# Minibinder variants against the chemotaxis protein CheW

The target is CheW from Minwuia.

Target sequence: MKKSKDVRVGLSESRSIVTSFLGSQMFGLPILSVNDIIRSQALTRVPLAPPEVAGVLNLRGRVVTAIDMRRRFGMPPSESRDKISIVAVHNGEWYSLLFDRVGEVVPVDRVVFEPNPPTLKPQLAELSTCVAKLPDALMVILDIGKVLSIGSDLPVLSEA

Starting binder: QTRREAFRELRRIVREQLAEVKRQIEAGESESPPEYRERRAANGEPPTPTQEELIVYDAKAIARIFFRLLGDDAFSRDEIEREILEELR

Structure prediction before any mutation:
């Protein structure tokens, strides 16, 4: 029986978190949302697609949308071309989420989850459910549904 | 004119994706998705599709993906689906 107050926001029934990185920023994805972790592959660009869409690729006979997570968070591009694809599933659909690196798998009972601090960058806060504090890092727990809600035409402010 | 150029490029991309998917299916290098097999069984059909049925399924999945990425602003779903089904002929 679960005795703690339910403060583990956004962590369905996962017992572990897949960690990933964009630069020095650590992210966490519930392991039950992750189908695979593979090296990035050649992509086919899609004209007129939202800027966050890196393209499409054929993954074991399926066409899959690839999302550039740096662009999704409004971060500058990486100089490295070596990216890792975390293949996530949401509502029966597969997506390739492109990160700089993948880290360790962390058990949920090894971390303390906290609400997003007010100092968290707005673009990270919009796409996360909570954070986890680690000795040397703050891990942002992604809300996969929000991450995959692309294609909204937010007008003027996206160009500043 | 820019919209016309984008349509030409999209049509080319769709053709390339369909050709590769079709090649993989015909070569036996592709498996039908489990969710498609479940849906077929629920409809009283054999769970395993024929090659032709799988090609049509994947063509429609490609149409759905491109419509989701481009939205009503660029194309209707029917326009994208029609273009894709025409490439299968």
């Amino acid at each position: 029986m679960k005795k703690s107050k339910d403060v583990r926001v956004g962590l369905s029934e996962s017992r572990s978190i897949v960690t990933s990185f964009l630069g020095s920023q650590m992210f966490g994805l519930p392991i039950l949302s992750v189908n695979d972790i593979i090296r990035s592959q050649a992509l086919t660009r899609v004209p007129l697609a939202p800027p966050e869409v890196a393209g499409v690729l054929n993954l074991r006979g399926r066409v899959v949308t690839a999302i550039d997570m740096r662009r999704r968070f409004g971060m500058p591009p990486s100089e490295s071309r070596d990216k890792i694809s975390i293949v996530a599933v949401h509502n029966g659909e597969w997506y390739s989420l492109l990160f700089d690196r993948v880290g360790e798998v962390v058990p949920v009972d090894r971390v303390v989850f906290e609400p997003n601090p007010p100092t968290l960058k707005p673009q990270l806060a919009e796409l996360s459910t909570c954070v986890a504090k680690l000795p040397d890092a703050l891990m942002v727990i992604l809300d996969i549904g929000k991450v995959l809600s692309i294609g909204s035409d937010l007008p003027v402010l996206s160009e500043a | 004119q820019t919209r016309r150029e984008a349509f030409r490029e999209l049509r080319r991309i769709v053709r390339e994706q369909l050709a590769e998917v079709k090649r993989q299916i015909e070569a036996g290098e592709s498996e039908s998705p489990p969710e498609y097999r479940e849906r077929r069984a629920a409809n009283g059909e054999p769970p395993t599709p024929t090659q032709e049925e799988l090609i049509v399924y994947d063509a429609k999945a490609i149409a759905r993906i491109f419509f989701r990425l481009l939205g009503d602003d660029a194309f209707s779903r029917d326009e994208i689906e029609r273009e894709i089904l025409e490439e299968l002929r």

All structures and outcomes here are a model's predictions, unverified by experiment.

## 1. Q1P/N43Y/D58N

Binder Gln1 and Asn43 had no stable target contacts, while Asp58 grazed the target's Gly61. The variant was predicted to outperform the starting design and became the running best. Pro1 and Tyr43 made no lasting contact, and the new asparagine brushed target Gly61 and Arg62. Such small contact changes left the gain unexplained.

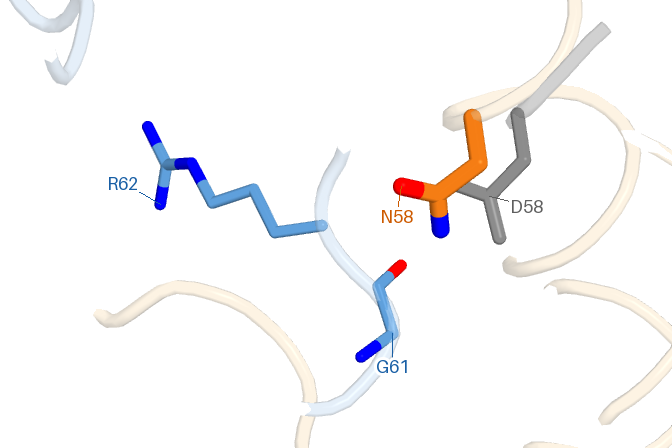
D58N near target Gly61 and Arg62, with the old side chain gray, the new one orange and target residues blue. Throughout, dashed lines are the polar contacts of just the one model drawn; the text follows the consensus of the predictions, so the two can differ.

## 2. E9D/S30V/L70Y

Glu9 lay against the target's Pro47, Ser30 skimmed its Arg60 and Gly61, and Leu70 packed on its Val46 and Leu48. This was probably a far worse binder, with no reliable pose. Tyrosine may have been too bulky for that hydrophobic patch, though either other mutation could have been responsible.

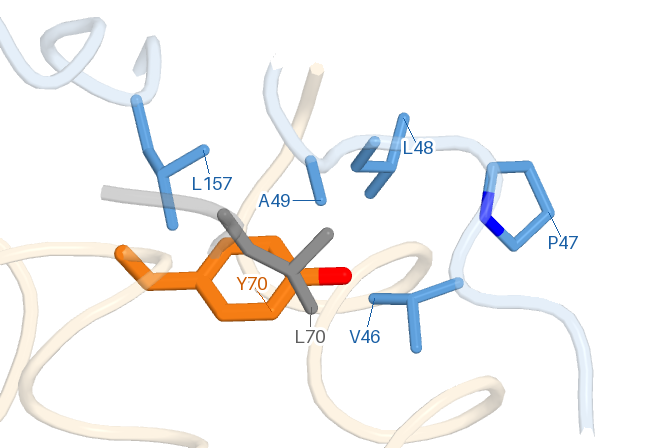
L70Y with target Val46, Pro47, Leu48 and Ala49.

## 3. D73T

Asp73 sat in a binder loop without a stable target contact. The sequence containing D73T was predicted to bind about as tightly as the running best and was not kept. The pose shifted, but threonine found no partner either, suggesting that this charge mattered little.

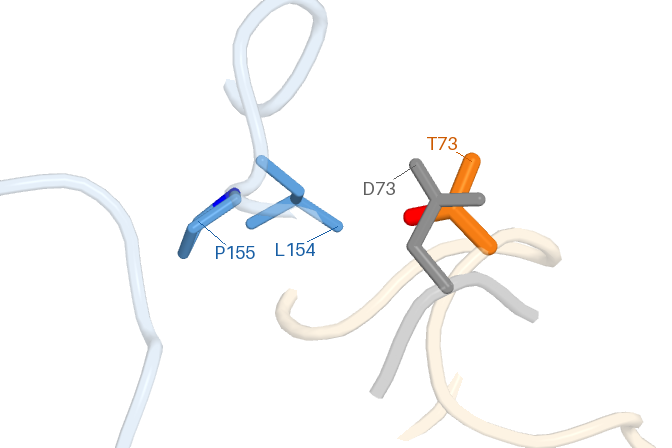
D73T with target Leu154 and Pro155.

## 4. A6G/I13L/E20V

On binder helix 1, Ala6 touched the target's Leu48, Ile13 its Thr44 and Glu20, lightly, its Asn58. Introducing these mutations brought a steep decline in predicted binding. No dependable pose emerged. Glycine could have loosened the helix and leucine altered its fit, but neither was tested alone.

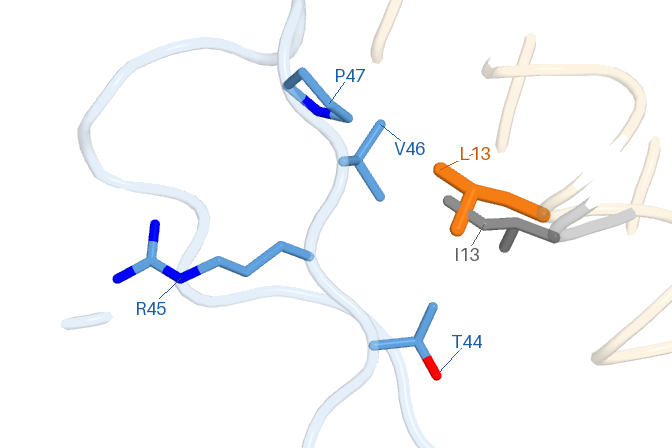
I13L with target Thr44, Arg45, Val46 and Pro47.

## 5. P49D/I62V/L70A

Binder Pro49 had no lasting contact, Ile62 rested on target Val63, and Leu70 on target Val46 and Leu48. These mutations were expected to strengthen the complex, and all were carried forward.

In a shifted pose, Asp49 formed a salt bridge with target Arg62, which lost its bridge to binder Glu35. Val62 retained the Val63 contact, and Ala70 made no steady one. Binder Gln17 and Glu20 gained contacts with target Asn58. The new charge pair plausibly helped, as might the room left by two smaller side chains.

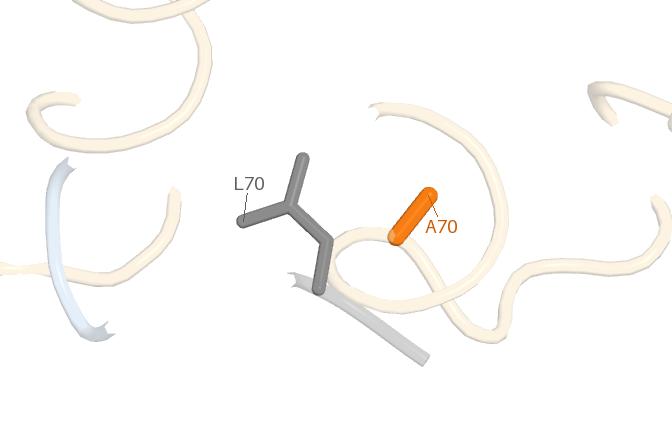
L70A, with the earlier binder overlaid on the variant's pose and no target residue close enough to draw.

## 6. V21L/S30L/Q51P

Val21 packed on the target's Gly61, Ser30 grazed its Arg60 to Arg62 stretch, and Gln51 had no stable partner. The variant fell far below the running best in the predictions and could not be placed confidently. The leucines may have crowded that target turn, or proline may have disturbed binder helix 3.

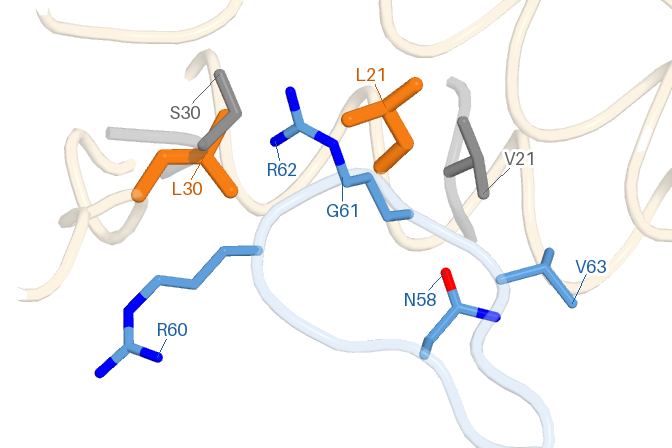
V21L/S30L overlaid on the earlier pose, beside target Asn58, Arg60, Gly61 and Arg62.

## 7. N58P/R64S/R68K

Binder Asn58 hydrogen-bonded to the target backbone at Gly61 and Val63. Arg64 paired with target Glu93, while Arg68 bonded to the backbone of target Ser152 and lay against Asp153 and Leu154. The likely result was a much poorer binder, without a trustworthy pose. Proline lacks asparagine's amide and strains helices, and serine cannot form a salt bridge, so several losses may have combined.

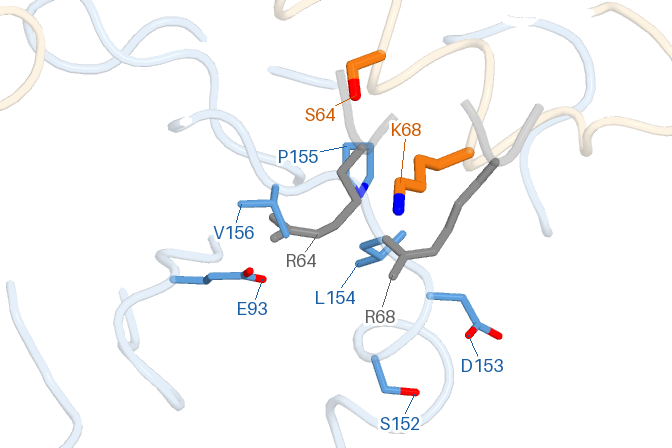
R64S/R68K with target Glu93, Ser152, Asp153 and Leu154.

## 8. P47I

Binder Pro47, in a loop, made no steady target contact. The P47I sequence was predicted to bind more tightly and became the running best. Isoleucine made no steady contact either. Elsewhere, binder Val21 gained packing on target Arg62 and binder Arg64 on target Glu93, while Tyr43 lost a hydrogen bond to target Glu13. The benefit was presumably indirect, perhaps from freeing the loop's backbone.

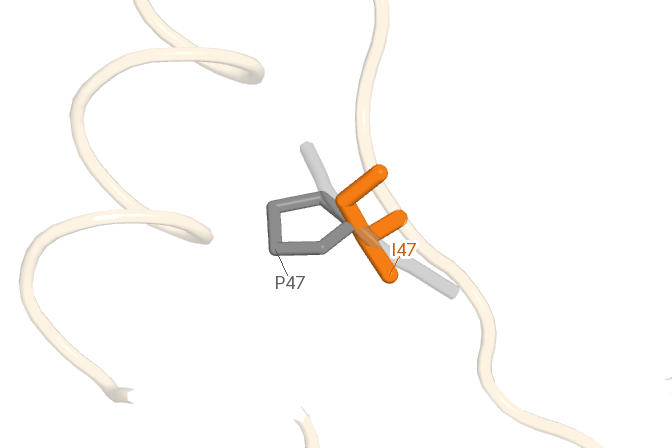
P47I, with no target residue close enough to draw.

## 9. E9H/S30L/R39L

Glu9 touched target Pro47, and Ser30's backbone now hydrogen-bonded to target Arg62. Arg39 packed on target Ile31 and bonded to the backbone of Val34. With these mutations, predicted binding dropped sharply. No reliable pose remained. Leucine could not supply Arg39's side-chain hydrogen bond, which was one possible cause.

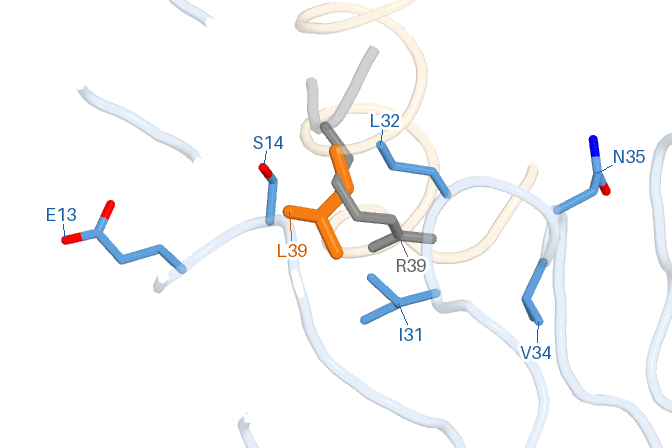
R39L overlaid on the earlier pose, near target Ile31, Leu32 and Val34.

## 10. E9H/V21L/R39L

Glu9 and Arg39 had the contacts just described. Val21 packed on target Gly61 and Arg62, its backbone bonding to target Asn58. The combination was expected to weaken the complex greatly.

The binder shifted, with His9 against target Pro47 and Leu48, Leu21 packing only on target Asn58, and Leu39 disengaged. Binder Gln24 also lost its bond to Gly61. New contacts along helix 1 apparently could not compensate.

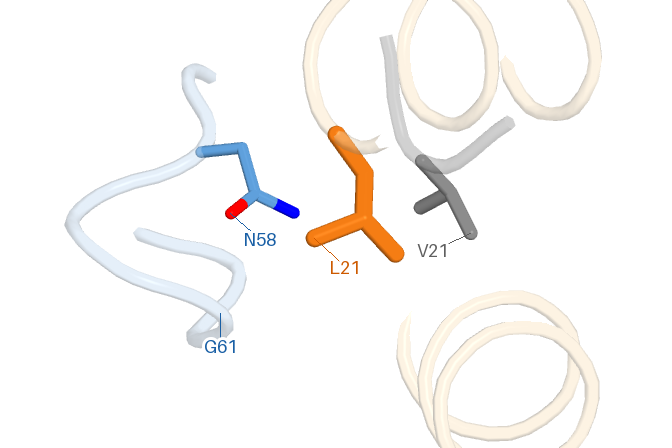
V21L near target Asn58 and Gly61, with the earlier binder overlaid on the variant's pose.

## 11. S30L/Y36R/R89Q

Ser30 bonded to target Arg62, Tyr36 lay on target Val34, Asn35 and Val89, and Arg89 had no stable contact. The model placed this variant far behind the running best and found no convincing pose. Arginine probably suited the two valines less than an aromatic ring did, but S30L confounded the comparison.

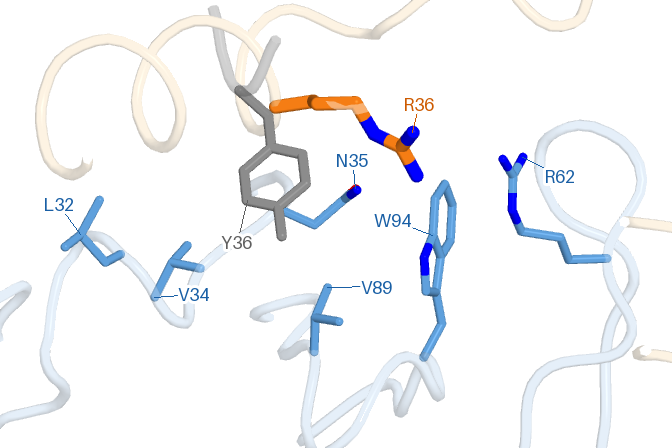
Y36R overlaid on the earlier pose, among target Val34, Asn35, Arg62 and Val89.

## 12. V21L/I25M/A63V

Val21 engaged the target's Asn58, Gly61 and Arg62, Ile25 grazed its Gly61, and Ala63 had no steady partner. This was probably a worse binder. The pose moved, the new Met25 and Val63 made no stable contacts, and binder Ser30 lost its bond to Arg62. Leu21 again packed only on target Asn58, suggesting that it fitted the turn less well than valine.

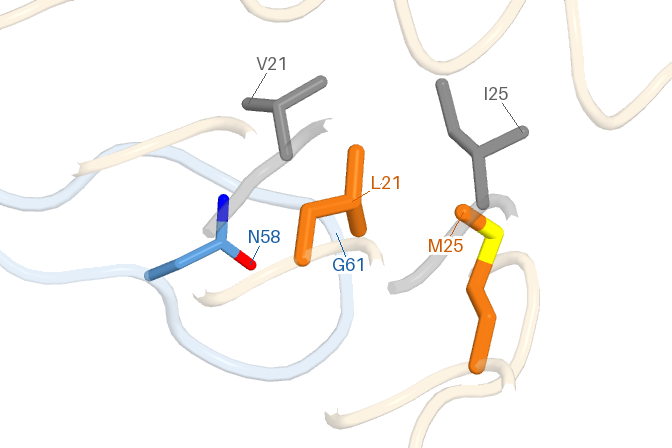
V21L/I25M near target Asn58 and Gly61, with the earlier binder overlaid on the variant's pose.

## 13. R39K/A42K/R68M

Arg39 contacted target Ile31 and Val34, Ala42 had no lasting contact, and Arg68 rested on target Leu154. The mutated sequence was predicted to bind more loosely. Lys39 kept the Ile31 packing but lost the Val34 hydrogen bond, Lys42 found no partner, and Met68 touched target Pro50 and Leu154. The lost bond may have contributed, along with binder Val21 and Ser30 releasing target Arg62.

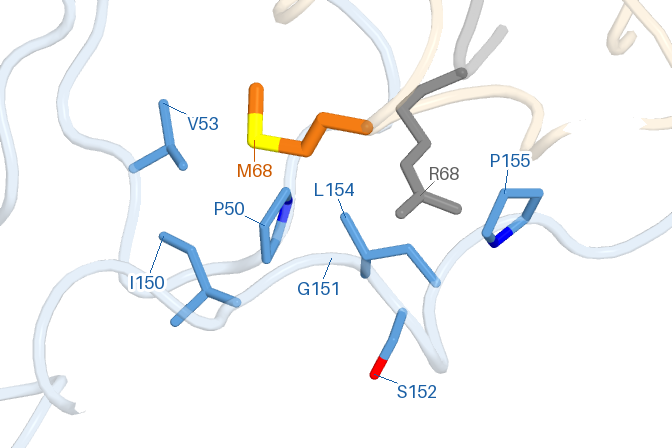
R68M with target Pro50, Val53 and Leu154.

## 14. D49S/N58F/I65Y

Asp49 paired with target Arg62, on which binder Asn58 also packed while bonding to the Gly61 and Val63 backbone. Ile65 skimmed target Val46, Val56, Val63 and Thr65. Making these substitutions caused a large fall in predicted binding, and the pose became uncertain. Removing two polar anchors while adding two large rings was the likely problem.

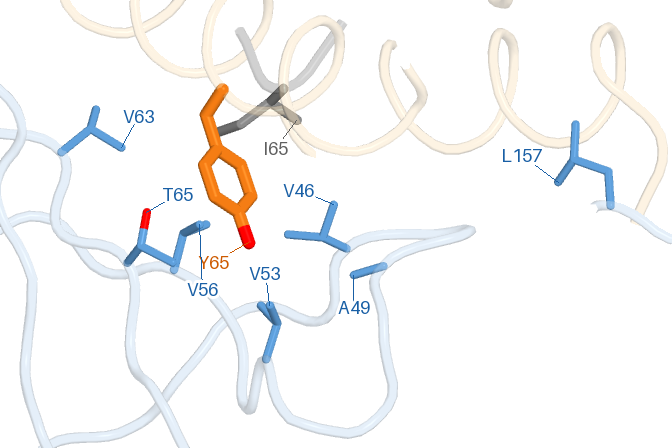
I65Y with target Val46, Val56, Val63 and Thr65.

## 15. I13K/L54Q/R64V

Ile13 packed on the target's Thr44 and Pro47, Leu54 lay on its Arg62, and Arg64 formed a salt bridge with its Glu93. A much weaker complex was expected, and no reliable pose was found. Two hydrophobic side chains became polar and a charge pair was removed, any of which could have hurt.

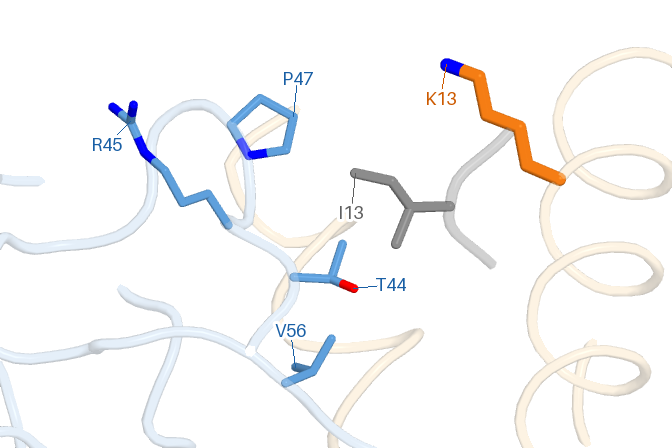
I13K overlaid on the earlier pose, beside target Thr44, Pro47 and Val56.

## 16. S30L

Ser30's backbone hydrogen-bonded to target Arg62. The variant was predicted to underperform the running best by a wide margin. Leu30 merely grazed target Arg60, and in the shifted pose binder Gln17, Glu20 and Val21 lost packing on target Val56, Asn58 and Arg62, respectively. Although the bond came from the backbone, a small polar side chain probably let the loop sit correctly. S30L alone might therefore have accounted for variants 6, 9 and 11.

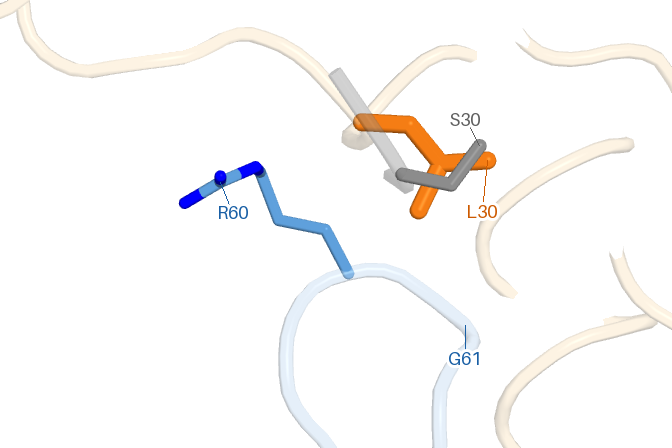
S30L near target Arg60 and Gly61, with the earlier binder overlaid on the variant's pose.

## 17. E9H

Glu9 rested against target Pro47. E9H probably made a worse binder. Histidine kept that contact, yet binder Val21 and Ser30 let go of target Arg62, and Pro33 of target Asn35. The local contacts did not explain these distant losses.

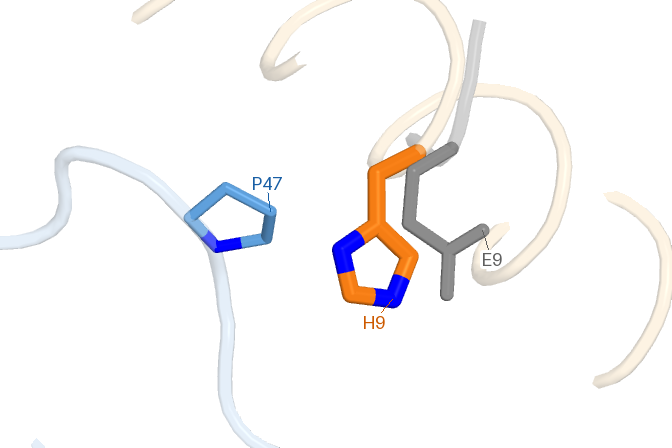
E9H beside target Pro47.

## What the target wants

The overall best was variant 8, carrying Q1P/N43Y/P47I/P49D/D58N/I62V/L70A. It was predicted to bind far better than the starting design, with a confidently modelled interface.

Final binder: PTRREAFRELRRIVREQLAEVKRQIEAGESESPPEYRERRAAYGEPITDTQEELIVYNAKAVARIFFRLAGDDAFSRDEIEREILEELR

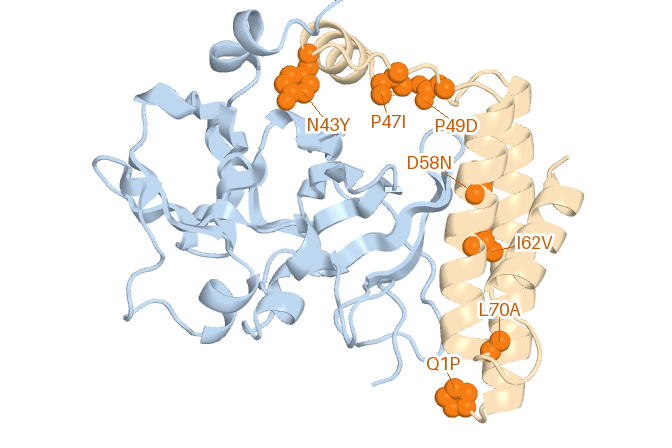
The final complex, with the target pale blue, the binder pale orange and side chains changed from the start as orange spheres.

The predictions favored a close fit around the target's Asn58 to Val63 stretch. There the binder used compact Val21, small Ser30, acidic Asp49 and hydrophobic Leu54 against Arg62, plus an amide at binder position 58 to bond with the target backbone.

Around this center, binder Ala6, Glu9, Ile13 and Leu69 covered the target's Thr44 to Leu48 loop. Aromatic Tyr36 and Tyr43 and the hydrogen-bonding Arg39 engaged target Ile31 to Asn35, while Tyr57 and positively charged Arg64 met target Glu93.

The clearest substitutions to avoid were leucine at binder position 30 and histidine at 9, each unfavorable alone. The predictions also disfavored enlarging Val21 or replacing Arg39, Asn58 or Arg64, although those changes were only tested in combinations. Loop positions without target contacts were still worth exploring, as P47I showed.